# Side-chain changes in an antibody Fv modelled against a cyanobacterial ester cyclase

The starting design was an antibody Fv whose heavy chain (HC) and light chain (LC) both lay against the target, an ester cyclase from Cyanophyceae. All structures and shifts in binding were predicted, with none measured.

Target: MDSNLSRDRLAGNKALIRRFYGDVWNQKKLELLPEILSPRFCWHEPYEADDITNLEAAIAFLKVLFTAFPDYTIEIEDLFGEGDRIAVRWLGSGTHLGELKGIPPTGRNISIPGTSIFCIEAGMISEYWTSLDSLLVMAEIGAFDAGR

Starting design: VH: EVQLQESGPSLVKPSQTLSLTCSVTGDSFSRPQWSWIRKFPGNKLEYMGYILSNGSTGYHPSLKSRISITRDTSKNQYYLQLNSVTTEDTATYYCASVIGAVWGAGTTVTVSS VL: DIVLTQSPATLSVTPGDSVSLSCRASQSIRRHLHWYQQKSHESPRLLIKYAKHLESGIPSRFSGSGSGTDFTLSINSVETEDFGMYFCQQIHDHIYTFGGGTKLEIK

Co-folded model of the target and the binder:
């Protein structure tokens, strides 16, 4: 394979992931998802019983999250890749202003580190894995502050 | 698309209660979680308090004895009451989203005899 | 109570200058800081979220940096429309208090 084409493809894949976080997550531009997610994408989310495999489900998941944290903002801490894979270490921040998993809004601000791995095909995300500490999320919003 | 508009008196006498209304228009699915902020004549901003989607409130400690933020979700309105005002409460009052992304135009209230 | 101290109180510059405005917190607030601009007779406008993330529609000449207690708003090549008040706000504690502001004015 031509090494210049491989470097161009990797640079393009990194730009796609920066656009995904910058436009969709940070600016809430959910209308861009059809340009970013492959028609047969698979999104592995640790909190969900089933993988997210269609656009309607992806939009619904993000709407729940952005209702709970209307200012949710992802900062990319590390971004690197090889071939069609991109790995991201990120920090997610937001203010708990809506219901999350039965917990009423608290007004607390959270900062949650996480990692995601993306598989990219034909300039679109085909597969996406996220790992983060869900107990830290609950602790940051005060779910364990009984009797406070 | 979401718009906020403050309304209420522009002049209030000392010791009275200042009552302001924030009307919310735009997206019919807007959440009832809003705040009040004021700007004093010296260009100082004070975050007065907020009301969250479940009706719970948070208030600035210096105002806690005098302030009440309430809402009427059927009218898409929320309210500020500030009791026992003094001339030091003269300010421009804004309603805004809790995180400050959307602001009303502001209404100037003078507290004077 | 988290106190935010902004400096300088007033900054007089010529269009085209690059400037930095300081906000110092009395305790660590991680990156939980917003920056606002307020021009005469206008409502405040959110510029930057979480210390460094530009709000939609804000020109790229604005940037933010810092974490913990020391934060900076930078304007690369000030334009005539940039003159006005600049406020930092902490969102670490539910009170969400503001700094005292910096006035950016034309020389």
């Amino acid at each position: 394979m031509d090494s210049n084409l491989s470097r161009d493809r990797l640079a393009g894949n990194k730009a796609l992931i920066r656009r995904f976080y910058g436009d969709v997550w940070n600016q809430k531009k959910l209308e861009l998802l059809p340009e970013i997610l492959s028609p047969r994408f698979c999104w592995h989310e640790p909190y969900e019983a089933d993988d997210i495999t269609n656009l309607e489900a992806a939009i619904a998941f993000l709407k729940v999250l952005f209702t709970a944290f209307p200012d949710y903002t992802i900062e990319i801490e590390d971004l690197f890749g090889e071939g069609d894979r991109i790995a991201v270490r990120w920090l997610g921040s937001g203010t708990h202003l809506g219901e999350l998993k039965g917990i009423p809004p608290t007004g607390r601000n959270i900062s949650i580190p996480g990692t995601s791995i993306f598989c990219i095909e034909a300039g679109m995300i085909s597969e996406y894995w996220t790992s983060l500490d869900s107990l830290l999320v609950m602790a940051e919003i005060g779910a364990f502050d009984a009797g406070r | 698309e979401v718009q906020l508009q403050e309304s209420g008196p522009s002049l209030v006498k000392p010791s009275q209660t200042l009552s302001l209304t924030c009307s919310v228009t735009g997206d019919s699915f807007s959440r009832p979680q809003w705040s009040w902020i004021r700007k004093f004549p010296g260009n100082k901003l004070e975050y007065m308090g907020y009301i969250l989607s479940n009706g719970s409130t948070g208030y600035h400690p210096s105002l806690k004895s005098r302030i009440s933020i309430t809402r009427d979700t059927s009218k898409n309105q929320y309210y500020l009451q500030l009791n026992s005002v003094t001339t030091e409460d003269t300010a421009t009052y804004y309603c805004a989203s809790v995180i400050g992304a959307v602001w009303g135009a502001g209404t100037t209230v003078t507290v004077s005899s | 109570d988290i106190v935010l101290t902004q400096s300088p109180a007033t900054l007089s510059v010529t269009p085209g200058d690059s400037v930095s405005l300081s906000c110092r917190a009395s305790q660590s607030i991680r990156r939980h800081l917003h920056w606002y601009q307020q021009k005469s007779h206008e409502s405040p406008r959110l510029l930057i979220k979480y210390a460094k993330h530009l709000e939609s529609g804000i020109p790229s000449r604005f940037s933010g940096s810092g974490s913990g207690t020391d934060f900076t708003l930078s304007i690369n090549s000030v334009e005539t429309e940039d003159f006005g008040m600049y406020f930092c706000q902490q969102i670490h504690d539910h009170i969400y208090t503001f700094g005292g502001g910096t006035k950016l004015e034309i020389k």

Numbering is sequential along each chain, and residues without an HC or LC prefix belong to the target.

The HC covered the loop residues L97, P105 and T106 and also reached T67 and D71. The LC lay across the target's strands, with LC Y50 hydrogen bonded to D71, N109 and the G94 backbone. LC R30, LC R31 and LC K52 paired with acidic side chains among E75, E77 and E140. Each mutant was compared with the template, the best design up to that point.

## 1. HC R31L + HC L52Y + HC I99W + LC Y50F

This mutant was predicted to bind far less tightly than the starting design, which remained the template. It could not be placed reliably on the target. HC R31 had rested on T67, HC L52 on P105 and T106, and HC I99 on D71. Removing the LC Y50 hydroxyl may have cost hydrogen bonds, but the larger HC rings could also have crowded the interface.

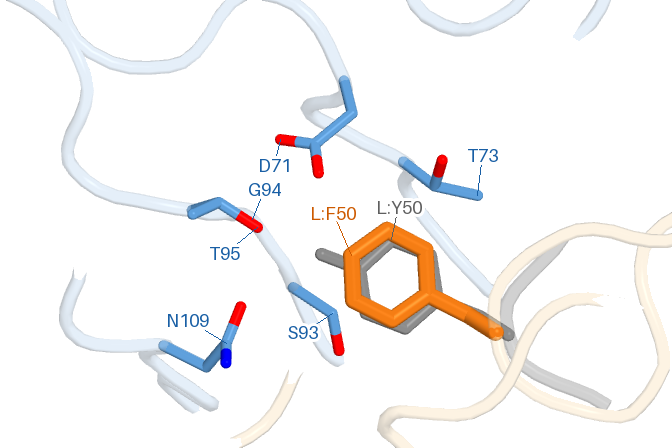
LC Y50F near D71, G94 and N109, with the old side chain gray, the new one orange and target residues blue. In every panel, a dashed line is a polar contact in that particular model; only those that persist from model to model count as bonds in the text.

## 2. LC R30S + LC R31G

The modelled interface after LC R30S + LC R31G was plausibly much less stable, and the template was kept. No dependable pose emerged. In CDR-L1, LC R30 had formed a salt bridge with E140, while LC R31 had bridged E75 and E77 and lain against L91. Serine and glycine lack the charge and reach to serve these carboxylates, which probably explained the loss.

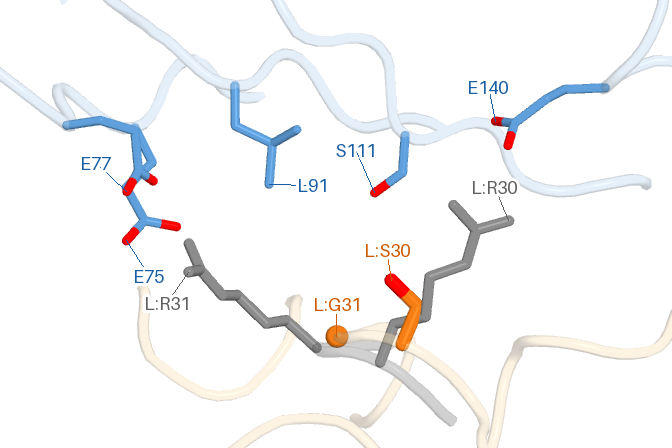
LC R30S + LC R31G with E75, E77, L91 and E140.

## 3. HC L52V + LC Y96H

HC L52V + LC Y96H appeared strongly detrimental to predicted binding and was discarded. The binding mode became uncertain. HC L52 had covered P105 and T106, and LC Y96 in CDR-L3 had hydrogen bonded to the G107 backbone. Both replacements were shorter and may have fallen short of this stretch.

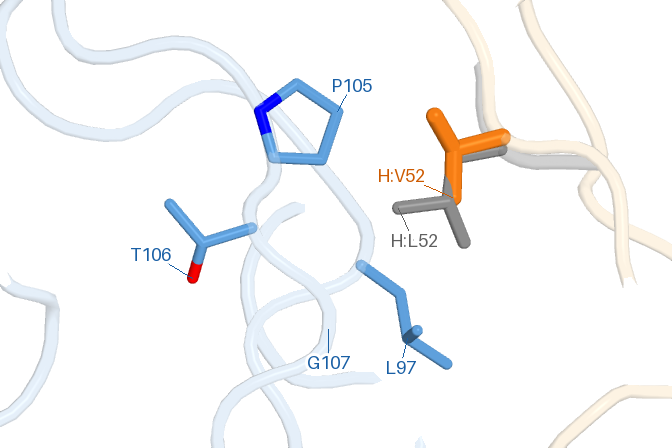
HC L52V, laid onto the template's pose, beside L97, P105, T106 and G107.

## 4. HC Q33H + HC I99N

Here HC Q33H + HC I99N was examined. Computed binding was greatly diminished, so the template stood. HC Q33 had leaned on L97 and HC I99 on D71, but the mutant had no trustworthy pose. A rigid imidazole may have fitted poorly against L97, although its effect could not be separated from that of the asparagine.

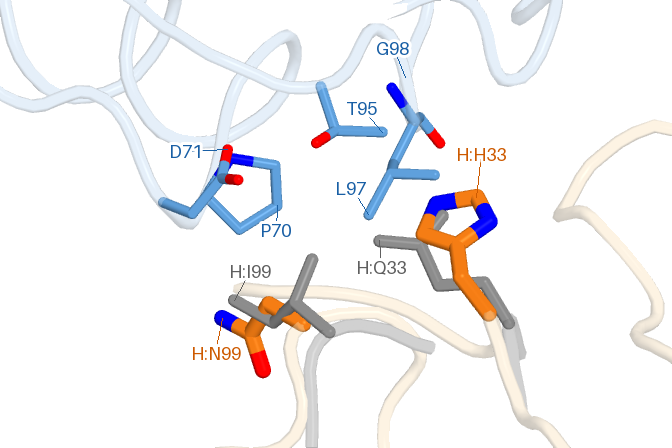
HC Q33H + HC I99N, laid onto the template's pose, near D71 and L97.

## 5. HC R31S + LC H94Q

Predicted binding strength for HC R31S + LC H94Q seemed higher, and this mutant became the template. HC S31 gave up the arginine's contact with T67. LC H94 had only grazed G107, whereas LC Q94 hydrogen bonded to the T106 backbone and rested against R108. The flexible amide offered a plausible source of the gain, though neither change was tested alone.

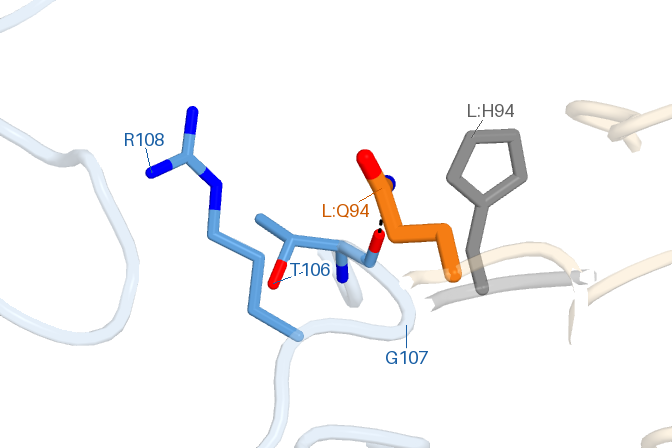
LC H94Q beside T106, G107 and R108.

## 6. HC Y50L + LC R30G + LC L54I + LC S56D

These changes seemed to hurt predicted binding and were not retained. LC G30 lost the salt bridge to E140. HC L50 and LC I54 lost faint contacts with T106/G107 and Q27, respectively, while LC D56 merely brushed Q27 and K29.

Elsewhere, LC K49 came close to the like-charged K28, the hydrogen bond from HC Q33 to the L97 backbone disappeared, and LC Q94 left R108. Poorer charge pairing probably contributed.

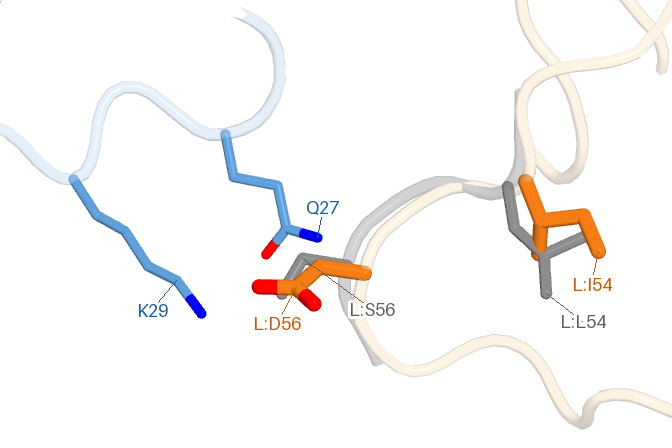
LC L54I + LC S56D near Q27 and K29.

## 7. HC Q33S + HC L52F + LC H32F + LC I91L

This mutant was predicted to bind more tightly than the template and replaced it. HC F52 extended the leucine's coverage of P105 and T106 to L97 and G107. HC S33 stayed against L97 but lost the glutamine's backbone hydrogen bond. LC F32 traded hydrogen bonds with N109 and S111 for packing along N109, I110 and S111, and LC L91 added a hydrogen bond from its own backbone to N109.

LC K49 and LC Y50 gained hydrogen bonds to T73 and T95, respectively. LC R31 lost its bridge to E75, and LC Q94 exchanged its T106 bond for packing on G107. Broader nonpolar contact may have outweighed the polar losses.

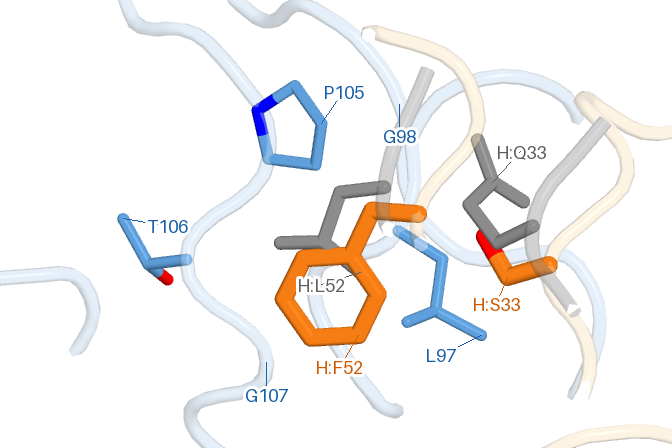
HC Q33S + HC L52F against L97, P105, T106 and G107.

## 8. HC F52Q + HC S53D

After HC F52Q + HC S53D, the predicted interface was plausibly far less stable, and the template was unchanged. The complex could not be modelled with confidence. Glutamine removed the CDR-H2 ring that had covered L97 and P105. Aspartate, ordinarily unable to donate a side-chain hydrogen bond, may have been a poor substitute for HC S53 at the L97 backbone.

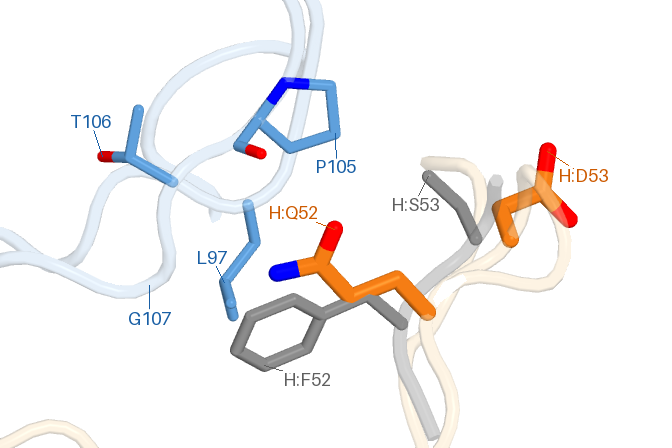
HC F52Q + HC S53D beside L97, P105, T106 and G107.

## 9. LC K49M + LC K52R

LC K49M + LC K52R appeared inconsequential for computed binding and was not carried forward. At the framework position, LC M49 lost the lysine's hydrogen bond to T73 and scarcely reached it. LC R52 kept the packing on E75 and added salt bridges to E75 and E77, while HC F29 newly touched F66. The gains and the loss may have cancelled.

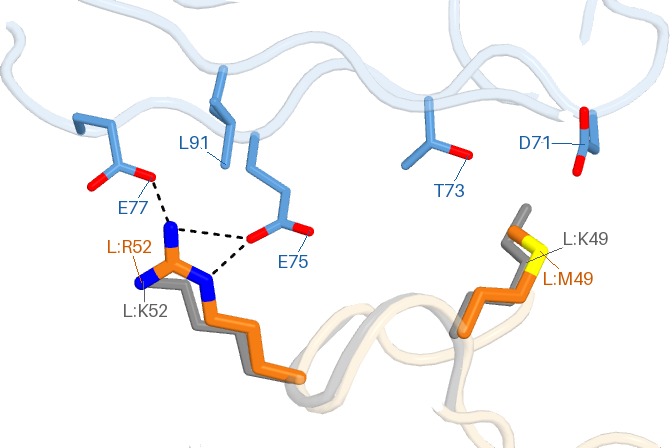
LC K49M + LC K52R near T73, E75 and E77.

## 10. HC S33T + HC F52G

With HC S33T + HC F52G, modelled binding was sharply diminished, and the template was retained. No convincing pose was found. Glycine removed the whole side chain that had spanned L97 and P105 through G107, probably leaving a gap. The added methyl of HC T33, at a position facing L97, could also have interfered.

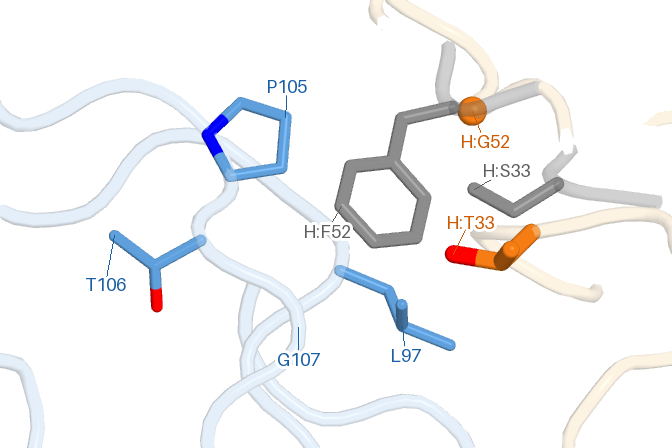
HC S33T + HC F52G, laid onto the template's pose, near L97 and P105.

## 11. HC F29V + HC I99T

Binding strength for HC F29V + HC I99T seemed higher in the predictions, and it became the new template. HC position 29 had no persistent target contact before or after. In CDR-H3, HC T99 lay against D71 as the isoleucine had. A small, branched, hydroxyl-bearing residue might suit a carboxylate neighbour better, but the contacts did not explain the gain.

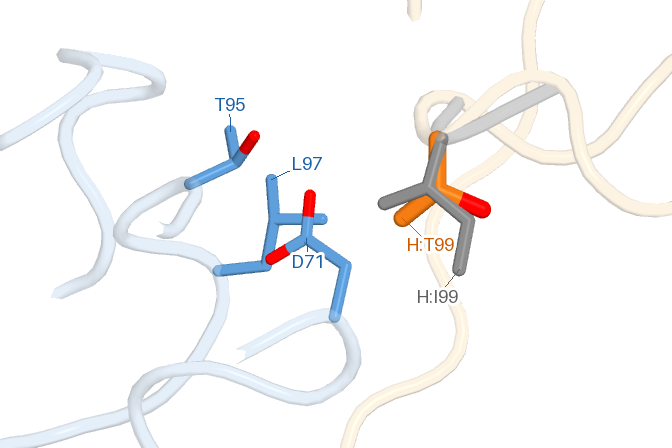
HC I99T beside D71, T95 and L97.

## 12. HC T99I + LC R31Y + LC Q94M + LC Y96L

This combination seemed to hurt predicted binding severely and was set aside. Its placement on the target was unreliable. Besides restoring isoleucine beside D71, it removed the LC R31 charge paired with E77, the LC Q94 amide lying on G107 and R108, and the LC Y96 hydroxyl bonded to the G107 backbone. The combined loss of polar groups was a likely cause.

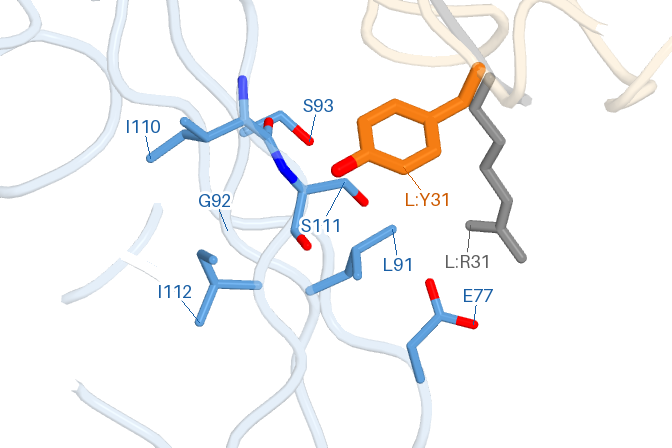
LC R31Y, laid onto the template's pose, near E77, L91 and S111.

## 13. HC S33T + HC F52D

The HC S33T + HC F52D mutant was predicted to bind much less tightly and did not displace the template. It lacked a credible pose. Aspartate put a short, charged group where phenylalanine had covered L97 and P105, probably a poor match for their nonpolar surfaces. As in mutant 10, a contribution from HC S33T could not be excluded.

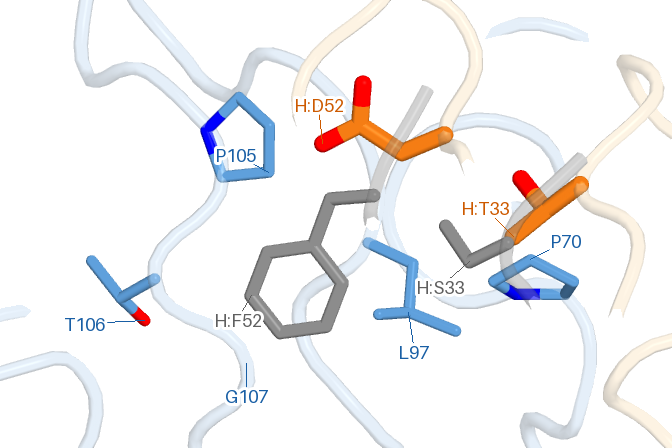
HC S33T + HC F52D near L97, P105, T106 and G107.

## 14. HC S31Y + LC H53Y

The computed interface after HC S31Y + LC H53Y was plausibly less stable, and the template was kept. HC S31 had by then acquired a hydrogen bond to the T67 backbone, whereas HC Y31 made no lasting contact. LC Y53 remained on T73 but exchanged the histidine's hydrogen bond to E75 for bonding and packing with N26.

HC P32 met P70, and LC R31 and LC K52 gained salt bridges to E75, but LC K52 lost E77 and HC S53 lost the L97 backbone. The forfeited backbone bonds may have mattered more than the new contacts.

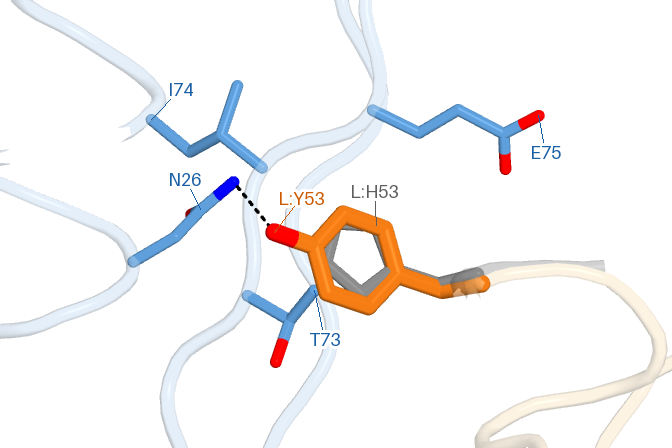
LC H53Y among N26, T73, I74 and E75.

## The resulting design and the target's preferences

Mutant 11 was the best design overall, with a confidently modelled interface and predicted binding far better than at the start. It carried HC F29V + HC R31S + HC Q33S + HC L52F + HC I99T + LC H32F + LC I91L + LC H94Q.

Final design: VH: EVQLQESGPSLVKPSQTLSLTCSVTGDSVSSPSWSWIRKFPGNKLEYMGYIFSNGSTGYHPSLKSRISITRDTSKNQYYLQLNSVTTEDTATYYCASVTGAVWGAGTTVTVSS VL: DIVLTQSPATLSVTPGDSVSLSCRASQSIRRFLHWYQQKSHESPRLLIKYAKHLESGIPSRFSGSGSGTDFTLSINSVETEDFGMYFCQQLHDQIYTFGGGTKLEIK

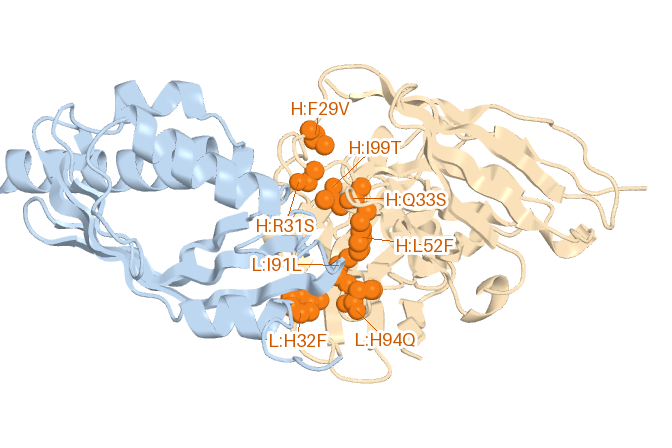
The final complex, with the target pale blue, the binder pale orange and side chains that differ from the start as orange spheres.

Because changes always came in groups, preferences at single positions remained inferences. Around L97 and P105, the predictions favored phenylalanine at HC 52, flanked by serines at HC 33 and HC 53. They also favored serine at HC 31 by T67 and threonine at HC 99 by D71.

Along the strands, the favored design packed LC F32 and LC L91 against N109 and LC Q94 against R108. It kept hydrogen-bonding side chains in LC Y50 (to D71, G94, T95 and N109), LC H53 (to E75) and LC Y96 (to G107). Positive charge at LC 30, LC 31 and LC 52 served E140 and the E75/E77 patch.

The predictions argued against mutants that removed the CDR-L1 arginines or the interface tyrosines, or that put a small, polar or charged residue at HC 52. Bulk alone was no guarantee, since mutants with tyrosine at HC 31, HC 52 or LC 31 also fared poorly.